# Nanobody design against a bacterial GNAT family N-acetyltransferase

Target, a bacterial GNAT family N-acetyltransferase: MTFWTAWDGEELLGCGALKELDSRSGEIKSMRTVKAHRRRGVASKILEQIIKEAQRRGYDCLNLETGVIPEFASARALYTRYGFEYRGPFGEYIDDPNSVFMTKKLA

Starting nanobody, numbered sequentially along the chain: QVQLVESGGGLVQAGGSLRLSCTASGRTSSTFLVAWFRQAPGKERDRVSAILLDAGATWYHDSVKGRFTISRDNAKNTVYLQMNSLKPEDTAVYYCAAVTISPRDPDDLTTYWGQGTQVTVSS

Folding the sequences together gives this model.
Amino acid sequence: MTFWTAWDGEELLGCGALKELDSRSGEIKSMRTVKAHRRRGVASKILEQIIKEAQRRGYDCLNLETGVIPEFASARALYTRYGFEYRGPFGEYIDDPNSVFMTKKLA
Amino acid sequence: QVQLVESGGGLVQAGGSLRLSCTASGRTSSTFLVAWFRQAPGKERDRVSAILLDAGATWYHDSVKGRFTISRDNAKNTVYLQMNSLKPEDTAVYYCAAVTISPRDPDDLTTYWGQGTQVTVSS
Repeated sequence: MTFWTAWDGEELLGCGALKELDSRSGEIKSMRTVKAHRRRGVASKILEQIIKEAQRRGYDCLNLETGVIPEFASARALYTRYGFEYRGPFGEYIDDPNSVFMTKKLA
Repeated sequence: QVQLVESGGGLVQAGGSLRLSCTASGRTSSTFLVAWFRQAPGKERDRVSAILLDAGATWYHDSVKGRFTISRDNAKNTVYLQMNSLKPEDTAVYYCAAVTISPRDPDDLTTYWGQGTQVTVSS
């Protein structure tokens, strides 16, 4: 699992991680941005780096799990802007009324 | 409030090895990330390595990749930096930083710093 951080001097601005699911697919995990520094494009820049690394690894797709509640609406919107589409559960995930799953084709 | 104590620094010849420790105390259960930074004389503090404590994911600056290994012992609230094949340019004060999630707002993060440990690599 590889992860990225963005810092402004001694303060963390955000992070995100890429986990390999198999030789052809990855999962985005641990996406987080600091509330005080939102609207600085930190989440977008981290997501772009993750996508670039997934492409370099030769993955066919990137997958993620996120929440259904309104607090995660901005995250879902971000993923949609980058070409993620809704899907069913993947890997060891099961259907969960609190979770939605998304995928982006890379190939 | 988290207190961090670095240890394991010292003087070593080029090609040698050191293991740094960063031990956390206080309200450590909300810590999700620990990072190592270093600051050489006259330079800004630079990122060296980092670890996500829950997932175990690691990151390394290109200048240390393959030579340094970050690891954790969550039971001891300790993060290690194993430094191998040391070079004179690795000479710096090494700091650990812990990033915690606020109990009042999970989007409000606080970074705590240790006081640093000196690493000197002689040629």

Every structure and binding outcome here was computed, and none was measured.

1. The first design introduced L33V, L109I and T111V into the starting nanobody. L33 in CDR1 had rested on target F3, while L109 and T111 in CDR3 lay against target V34 and W7, respectively. The mutations were predicted to diminish binding, and the starting sequence remained the parent. No reliable binding mode emerged, so the contacts could not explain why such conservative changes hurt.

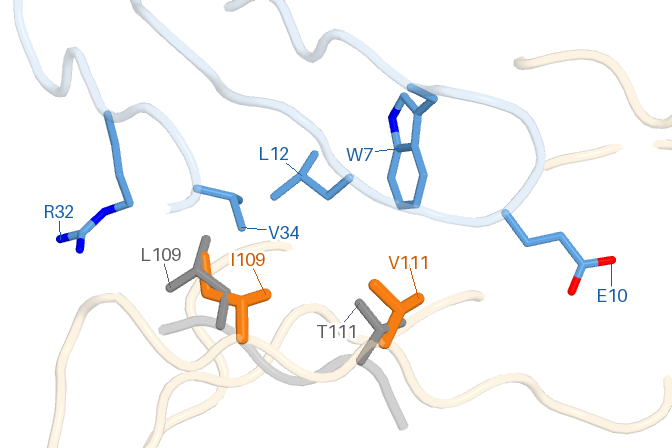
L109I and T111V near target W7, E10, L12, R32 and V34, with old side chains gray, new ones orange and target residues blue. Throughout, dashed lines are the polar contacts of just the one model drawn; a bond that most other predictions lack is treated as absent in the text.

2. Next came L52E, A57L and L109W. In CDR2, L52 had touched target F3 and A57 target M1 and F3, while L109 met only target V34. This design was predicted to boost binding and became the parent. E52 and L57 kept the same partners, but W109 spread across target L12, L13, G14, R32, T33 and V34 and hydrogen-bonded to the L12 backbone. Elsewhere, nanobody F32 reached target L12, L33 and A35 reached target W7, and R47 lost its hydrogen bonds to target T5. The indole, with its broad face and NH donor, was the likeliest contributor, though it was not tested alone.

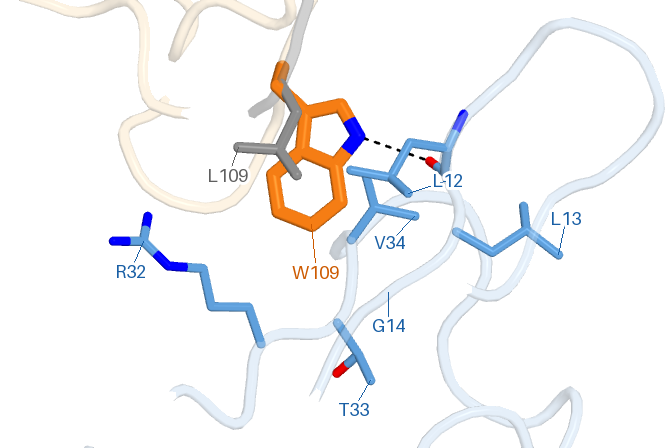
L109W with target L12, L13, G14, R32, T33 and V34.

3. L33W, T58F and D108Y put aromatic rings into each CDR. L33 had sat against target F3 and W7, whereas T58 only grazed target F3 and D108 target V34. Affinity was expected to fall sharply, and the parent was kept. The complex could not be modelled with confidence; perhaps tryptophan at 33 was too bulky beside the target's own rings.

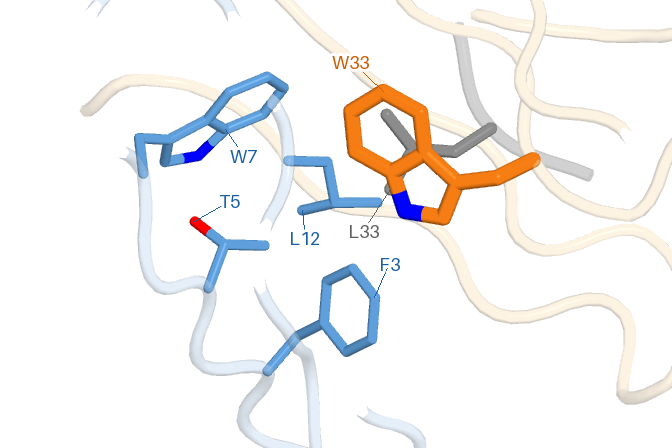
L33W beside target F3, T5, W7 and L12.

4. I101P and W109L both fell in CDR3, where I101 had brushed target R32 and W109 had covered target L12–G14 and R32–V34. The pair was predicted to destabilize the complex severely and was dropped. There was no dependable pose to inspect, but leucine lacks the indole's reach and hydrogen-bond donor, and proline may have distorted the loop.

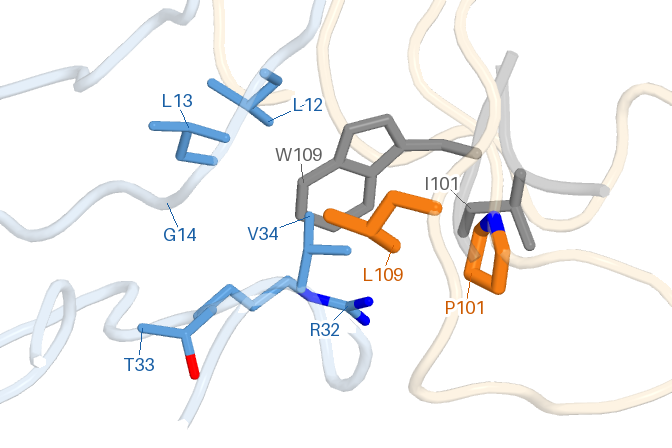
W109L and I101P with target L12–G14 and R32–V34.

5. This design combined A35L with D107E. Nanobody A35 had touched target W7; D107 had lain against target K35, shared a main-chain hydrogen bond with it, and formed a salt bridge with target R38. Predicted binding was essentially unchanged, so the parent stayed. L35 still met target W7, and E107 kept only the main-chain bond, suggesting that the salt bridge was dispensable or its loss offset.

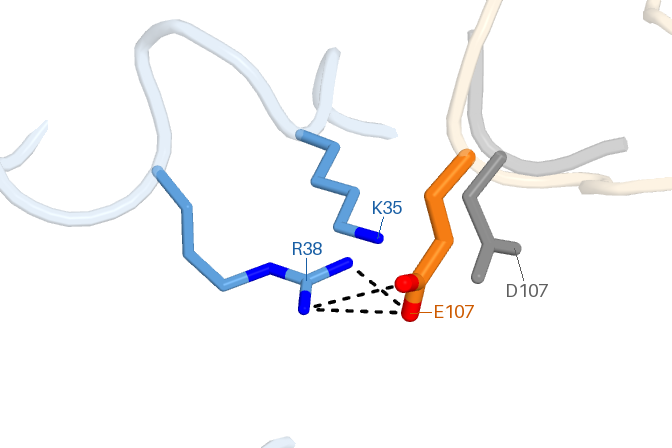
D107E next to target K35 and R38.

6. E52L, V99R and D108T altered residues that had contacted target F3, L12 and, marginally, V34, respectively. Together they were expected to reduce affinity greatly, and none was retained. The nanobody found no convincing placement. Since leucine at 52 had been compatible with the starting pose, suspicion fell more on R99, a long, charged side chain where valine had met a hydrophobic partner.

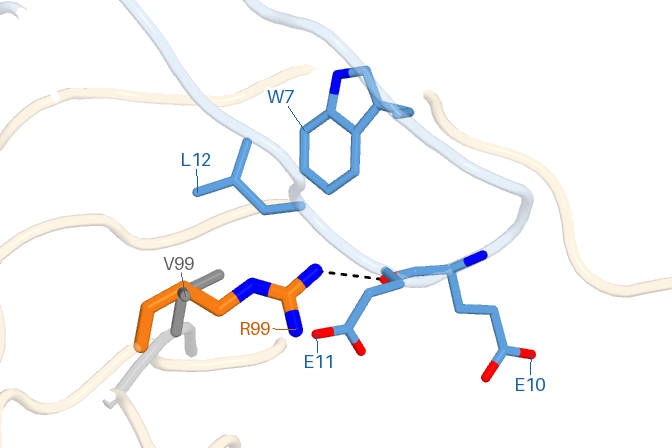
V99R near target W7, E10, E11 and L12.

7. D105W and W109N moved the tryptophan along CDR3. D105 had formed a salt bridge with target K35, and W109 had occupied the patch between target L12 and V34. The exchange was predicted to diminish binding drastically, leaving the parent in place. W105 only skimmed target E71, and N109 held just target V34. Apparently a tryptophan at the periphery could not replace one seated in that patch.

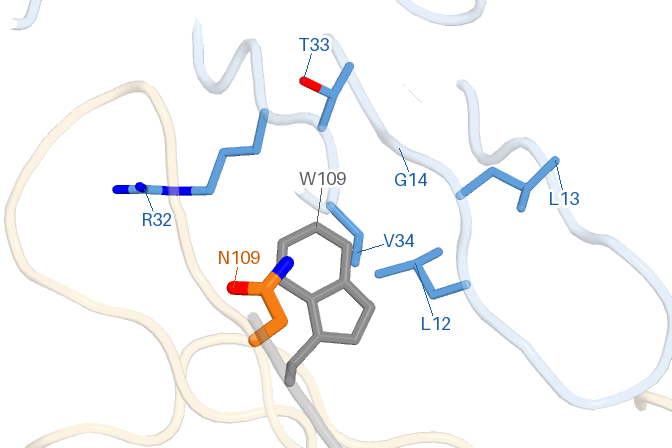
W109N with target L12–G14 and R32–V34.

8. L57A and W109L restored the starting residues at those positions while keeping E52. L57 had leaned on target M1 and F3, and W109 on target L12–G14 and R32–V34. The reversion was predicted to destabilize the complex and was not adopted. A57 retained its partners, whereas L109 touched only target V34 and made no bond to the target L12 backbone. This pointed toward position 109, without excluding a contribution from 57.

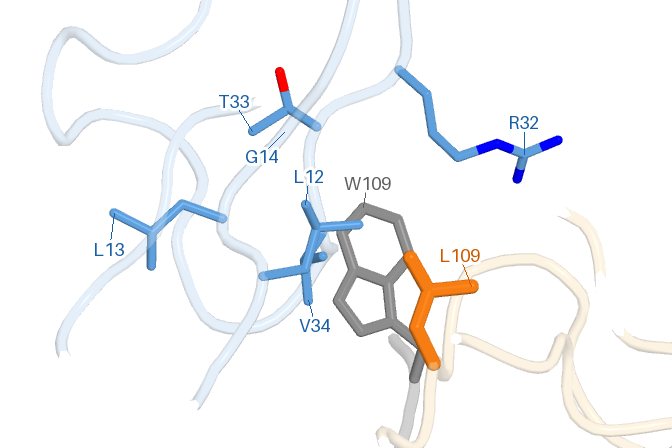
W109L against target L12, L13, G14, R32, T33 and V34.

9. F32Q, V99A and D107Y followed. Nanobody F32 had contacted target L12 and R32, V99 had shared that L12, and D107 had engaged target K35 and R38. A large reduction in affinity was expected, and the parent stood. The model was too uncertain to assign contacts, but removing hydrophobic surface from both 32 and 99 plausibly left target L12 poorly covered.

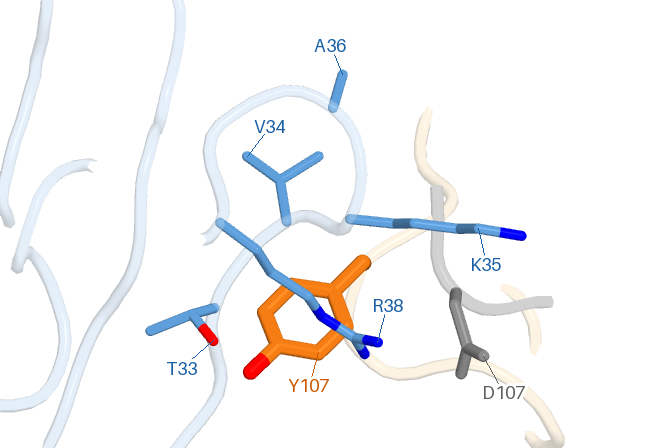
D107Y, with the variant laid onto the parent's pose, near target T33, V34, K35, A36 and R38.

10. L57T and T58D in CDR2 were combined with D107E. L57 had lain over target M1 and F3, T58 at the fringe of F3, and D107 against target K35 and R38. These mutations were predicted to diminish binding and were set aside. The contacts offered little explanation: T57 and D58 kept the same neighbors, and E107 preserved both the main-chain bond and the salt bridge. As E107 had been tolerated in design 5, the added polarity beside target M1 and F3 seemed the likelier cost.

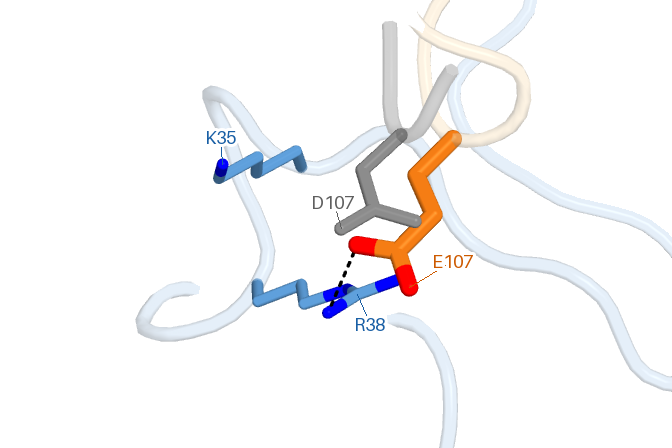
D107E with target K35 and R38.

11. L33I was paired with W109L. L33 had nestled against target F3 and W7, and W109 had bridged the target segments around L12 and V34. The prediction was a strongly destabilized complex, so the parent was unchanged. No trustworthy pose was obtained. The loss exceeded that of design 8, which also carried L109, hinting that isoleucine at 33 added a penalty of its own.

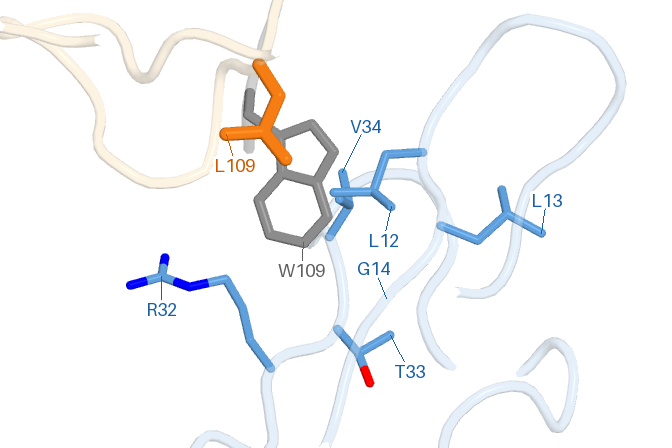
W109L alongside target L12–G14 and R32–V34.

12. L33I appeared again, now with T58S and D108E. L33 had contacted target F3 and W7, while T58 and D108 made only glancing contact with target F3 and V34. This combination was expected to reduce affinity and was not carried forward. I33 kept target F3 but lost W7, S58 stayed peripheral, and E108 reached target K35. Nanobody W109 also lost target G14, and F32 lost target R32. A β-branched residue at 33 may have fitted less well and shifted the nearby packing.

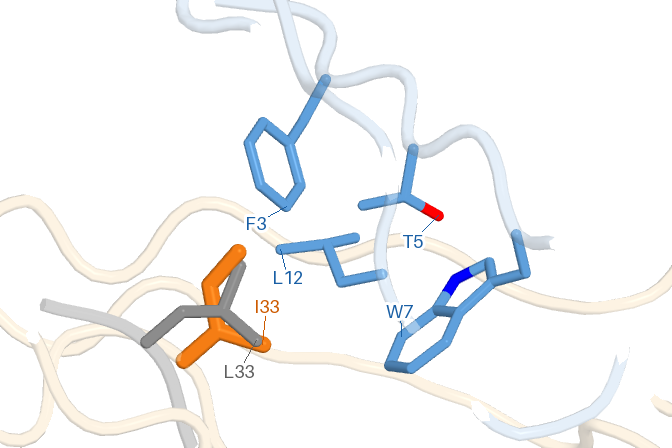
L33I beside target F3, T5, W7 and L12.

13. L57V and T58V placed adjacent valines in CDR2, where L57 had covered target M1 and F3 and T58 had scarcely reached F3. Affinity was expected to stay about the same, and the parent was retained. V57 kept both partners and added target A17, while V58 remained marginal. A somewhat smaller hydrophobic side chain seemed sufficient at 57.

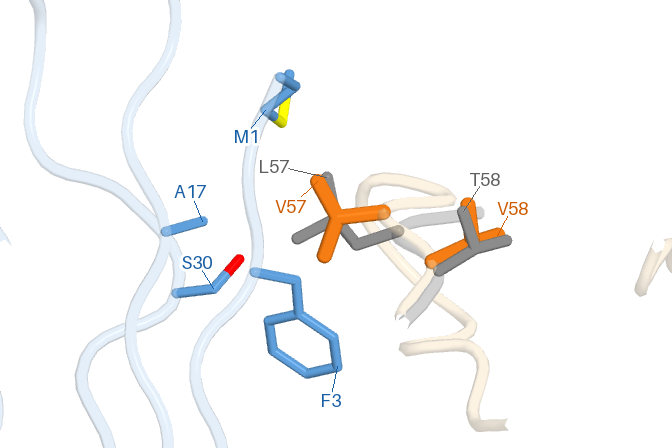
L57V and T58V near target M1, F3, A17 and S30.

14. D105E and D107W changed the CDR3 aspartates that had formed salt bridges with target K35 and R38, respectively; D107 had also lain against K35 and bonded to its backbone. The pair was predicted to stabilize the complex, and this design became the parent. E105 made no persistent contact, while W107 settled against target K35 and E71. An indole can lie along the aliphatic stems of charged residues, which may have outweighed the lost polar bonds, although the mutations were not separated.

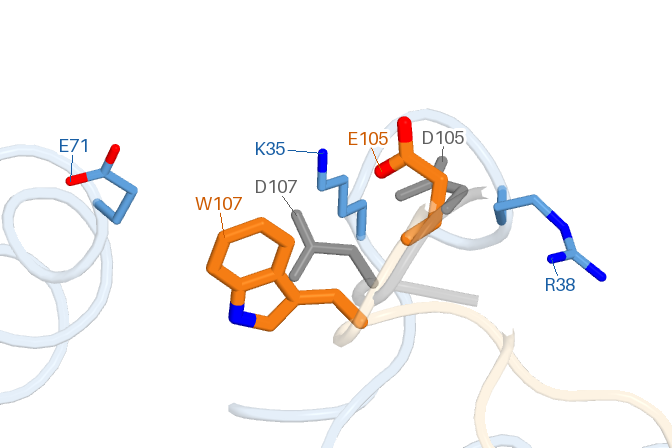
D107W and D105E with target K35, R38 and E71.

15. F32Y, E52V and T111D were made on the new parent. Nanobody F32 had touched target L12 and R32, E52 had met target F3, and T111 had lightly brushed target E10 and E11. They were predicted to diminish binding markedly and were discarded. With no credible pose, the cause remained uncertain. D111 may have been repelled by the target's glutamates, or the tyrosine hydroxyl poorly accommodated near target L12.

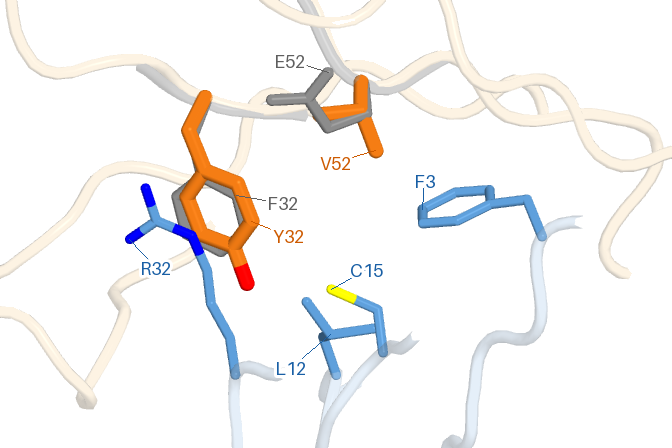
F32Y and E52V, with the variant laid onto the parent's pose, near target F3, L12, C15 and R32.

16. L57A, W107G and W109S shortened side chains in CDR2 and CDR3. L57 had contacted target M1 and F3, W107 target K35 and E71, and W109 target L12–G14 and R32–V34. The design was expected to reduce affinity and did not replace the parent. A57 kept its partners, G107 made a main-chain hydrogen bond with target K35, and S109 touched only target V34. Nanobody E52 gained a hydrogen bond to target S30, but the new polar bonds apparently could not repay the lost aromatic packing.

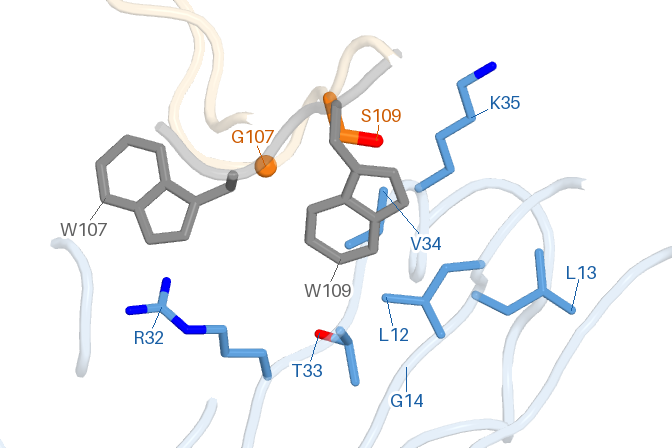
W109S and W107G with target L12–G14 and R32–K35.

17. L33F and W109P replaced the leucine lying against target F3 and W7 and the tryptophan bonded to the target L12 backbone. They were predicted to destabilize the complex greatly, and the parent was kept. No well-defined arrangement was found. Proline could not reproduce the indole's contacts and may have bent CDR3, while phenylalanine may have crowded the target's aromatic rings.

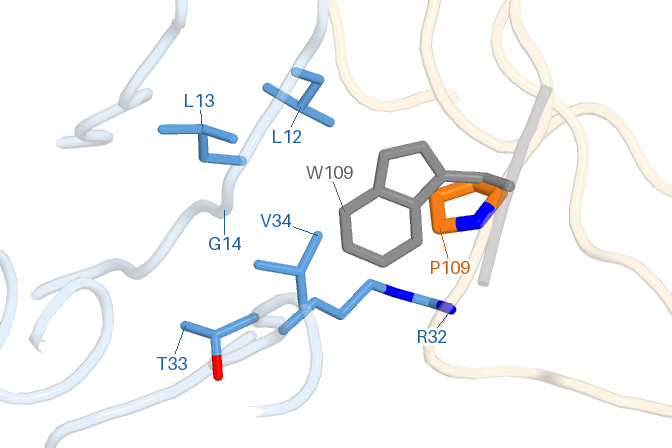
W109P, with the variant laid onto the parent's pose, beside target L12–G14 and R32–V34.

The best overall was design 14, carrying L52E, A57L, D105E, D107W and L109W. It was predicted to bind far better than the starting nanobody, with moderate confidence in the modelled interface.

Final sequence: QVQLVESGGGLVQAGGSLRLSCTASGRTSSTFLVAWFRQAPGKERDRVSAIELDAGLTWYHDSVKGRFTISRDNAKNTVYLQMNSLKPEDTAVYYCAAVTISPREPWDWTTYWGQGTQVTVSS

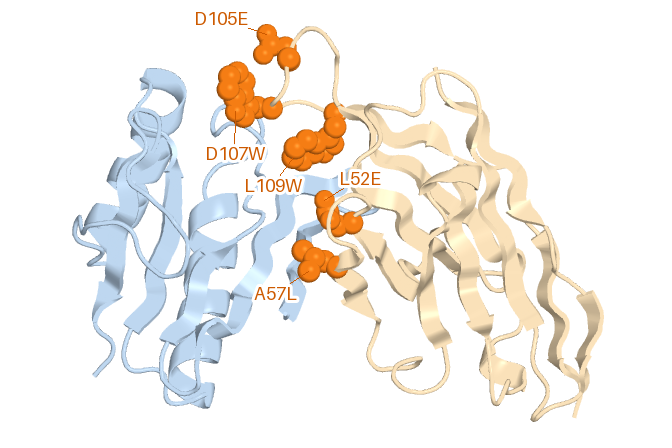
The final complex, with the target pale blue, the nanobody pale orange and side chains that differ from the start as orange spheres.

Against this target, the predictions favored large aromatic side chains at particular CDR3 positions. The strongest case was W109, which covered target L12–G14 and R32–V34 and hydrogen-bonded to the L12 backbone. Every design that replaced it lost predicted affinity, although each also carried other mutations. Tryptophan at 107, against target K35 and E71, was favored in combination with E105. The salt bridges from 105 and 107 appeared expendable, and in the final model nanobody D108 paired with target R38.

The predictions also favored hydrophobic cover for the target's N-terminal region: leucine at 33 against target F3 and W7, F32 and V99 against target L12, and leucine or valine at 57 against target M1 and F3. Nanobody E52 lay on target F3, and framework residues F37, R45, R47 and W113 completed the interface around target W7, G9 and E10.

The changes to avoid, all inferred from combined mutations, were a smaller residue at 109, β-branched or aromatic residues at 33, more polar residues at 32 or 57, a charged or truncated side chain at 99, and an acid at 111 beside target E10 and E11.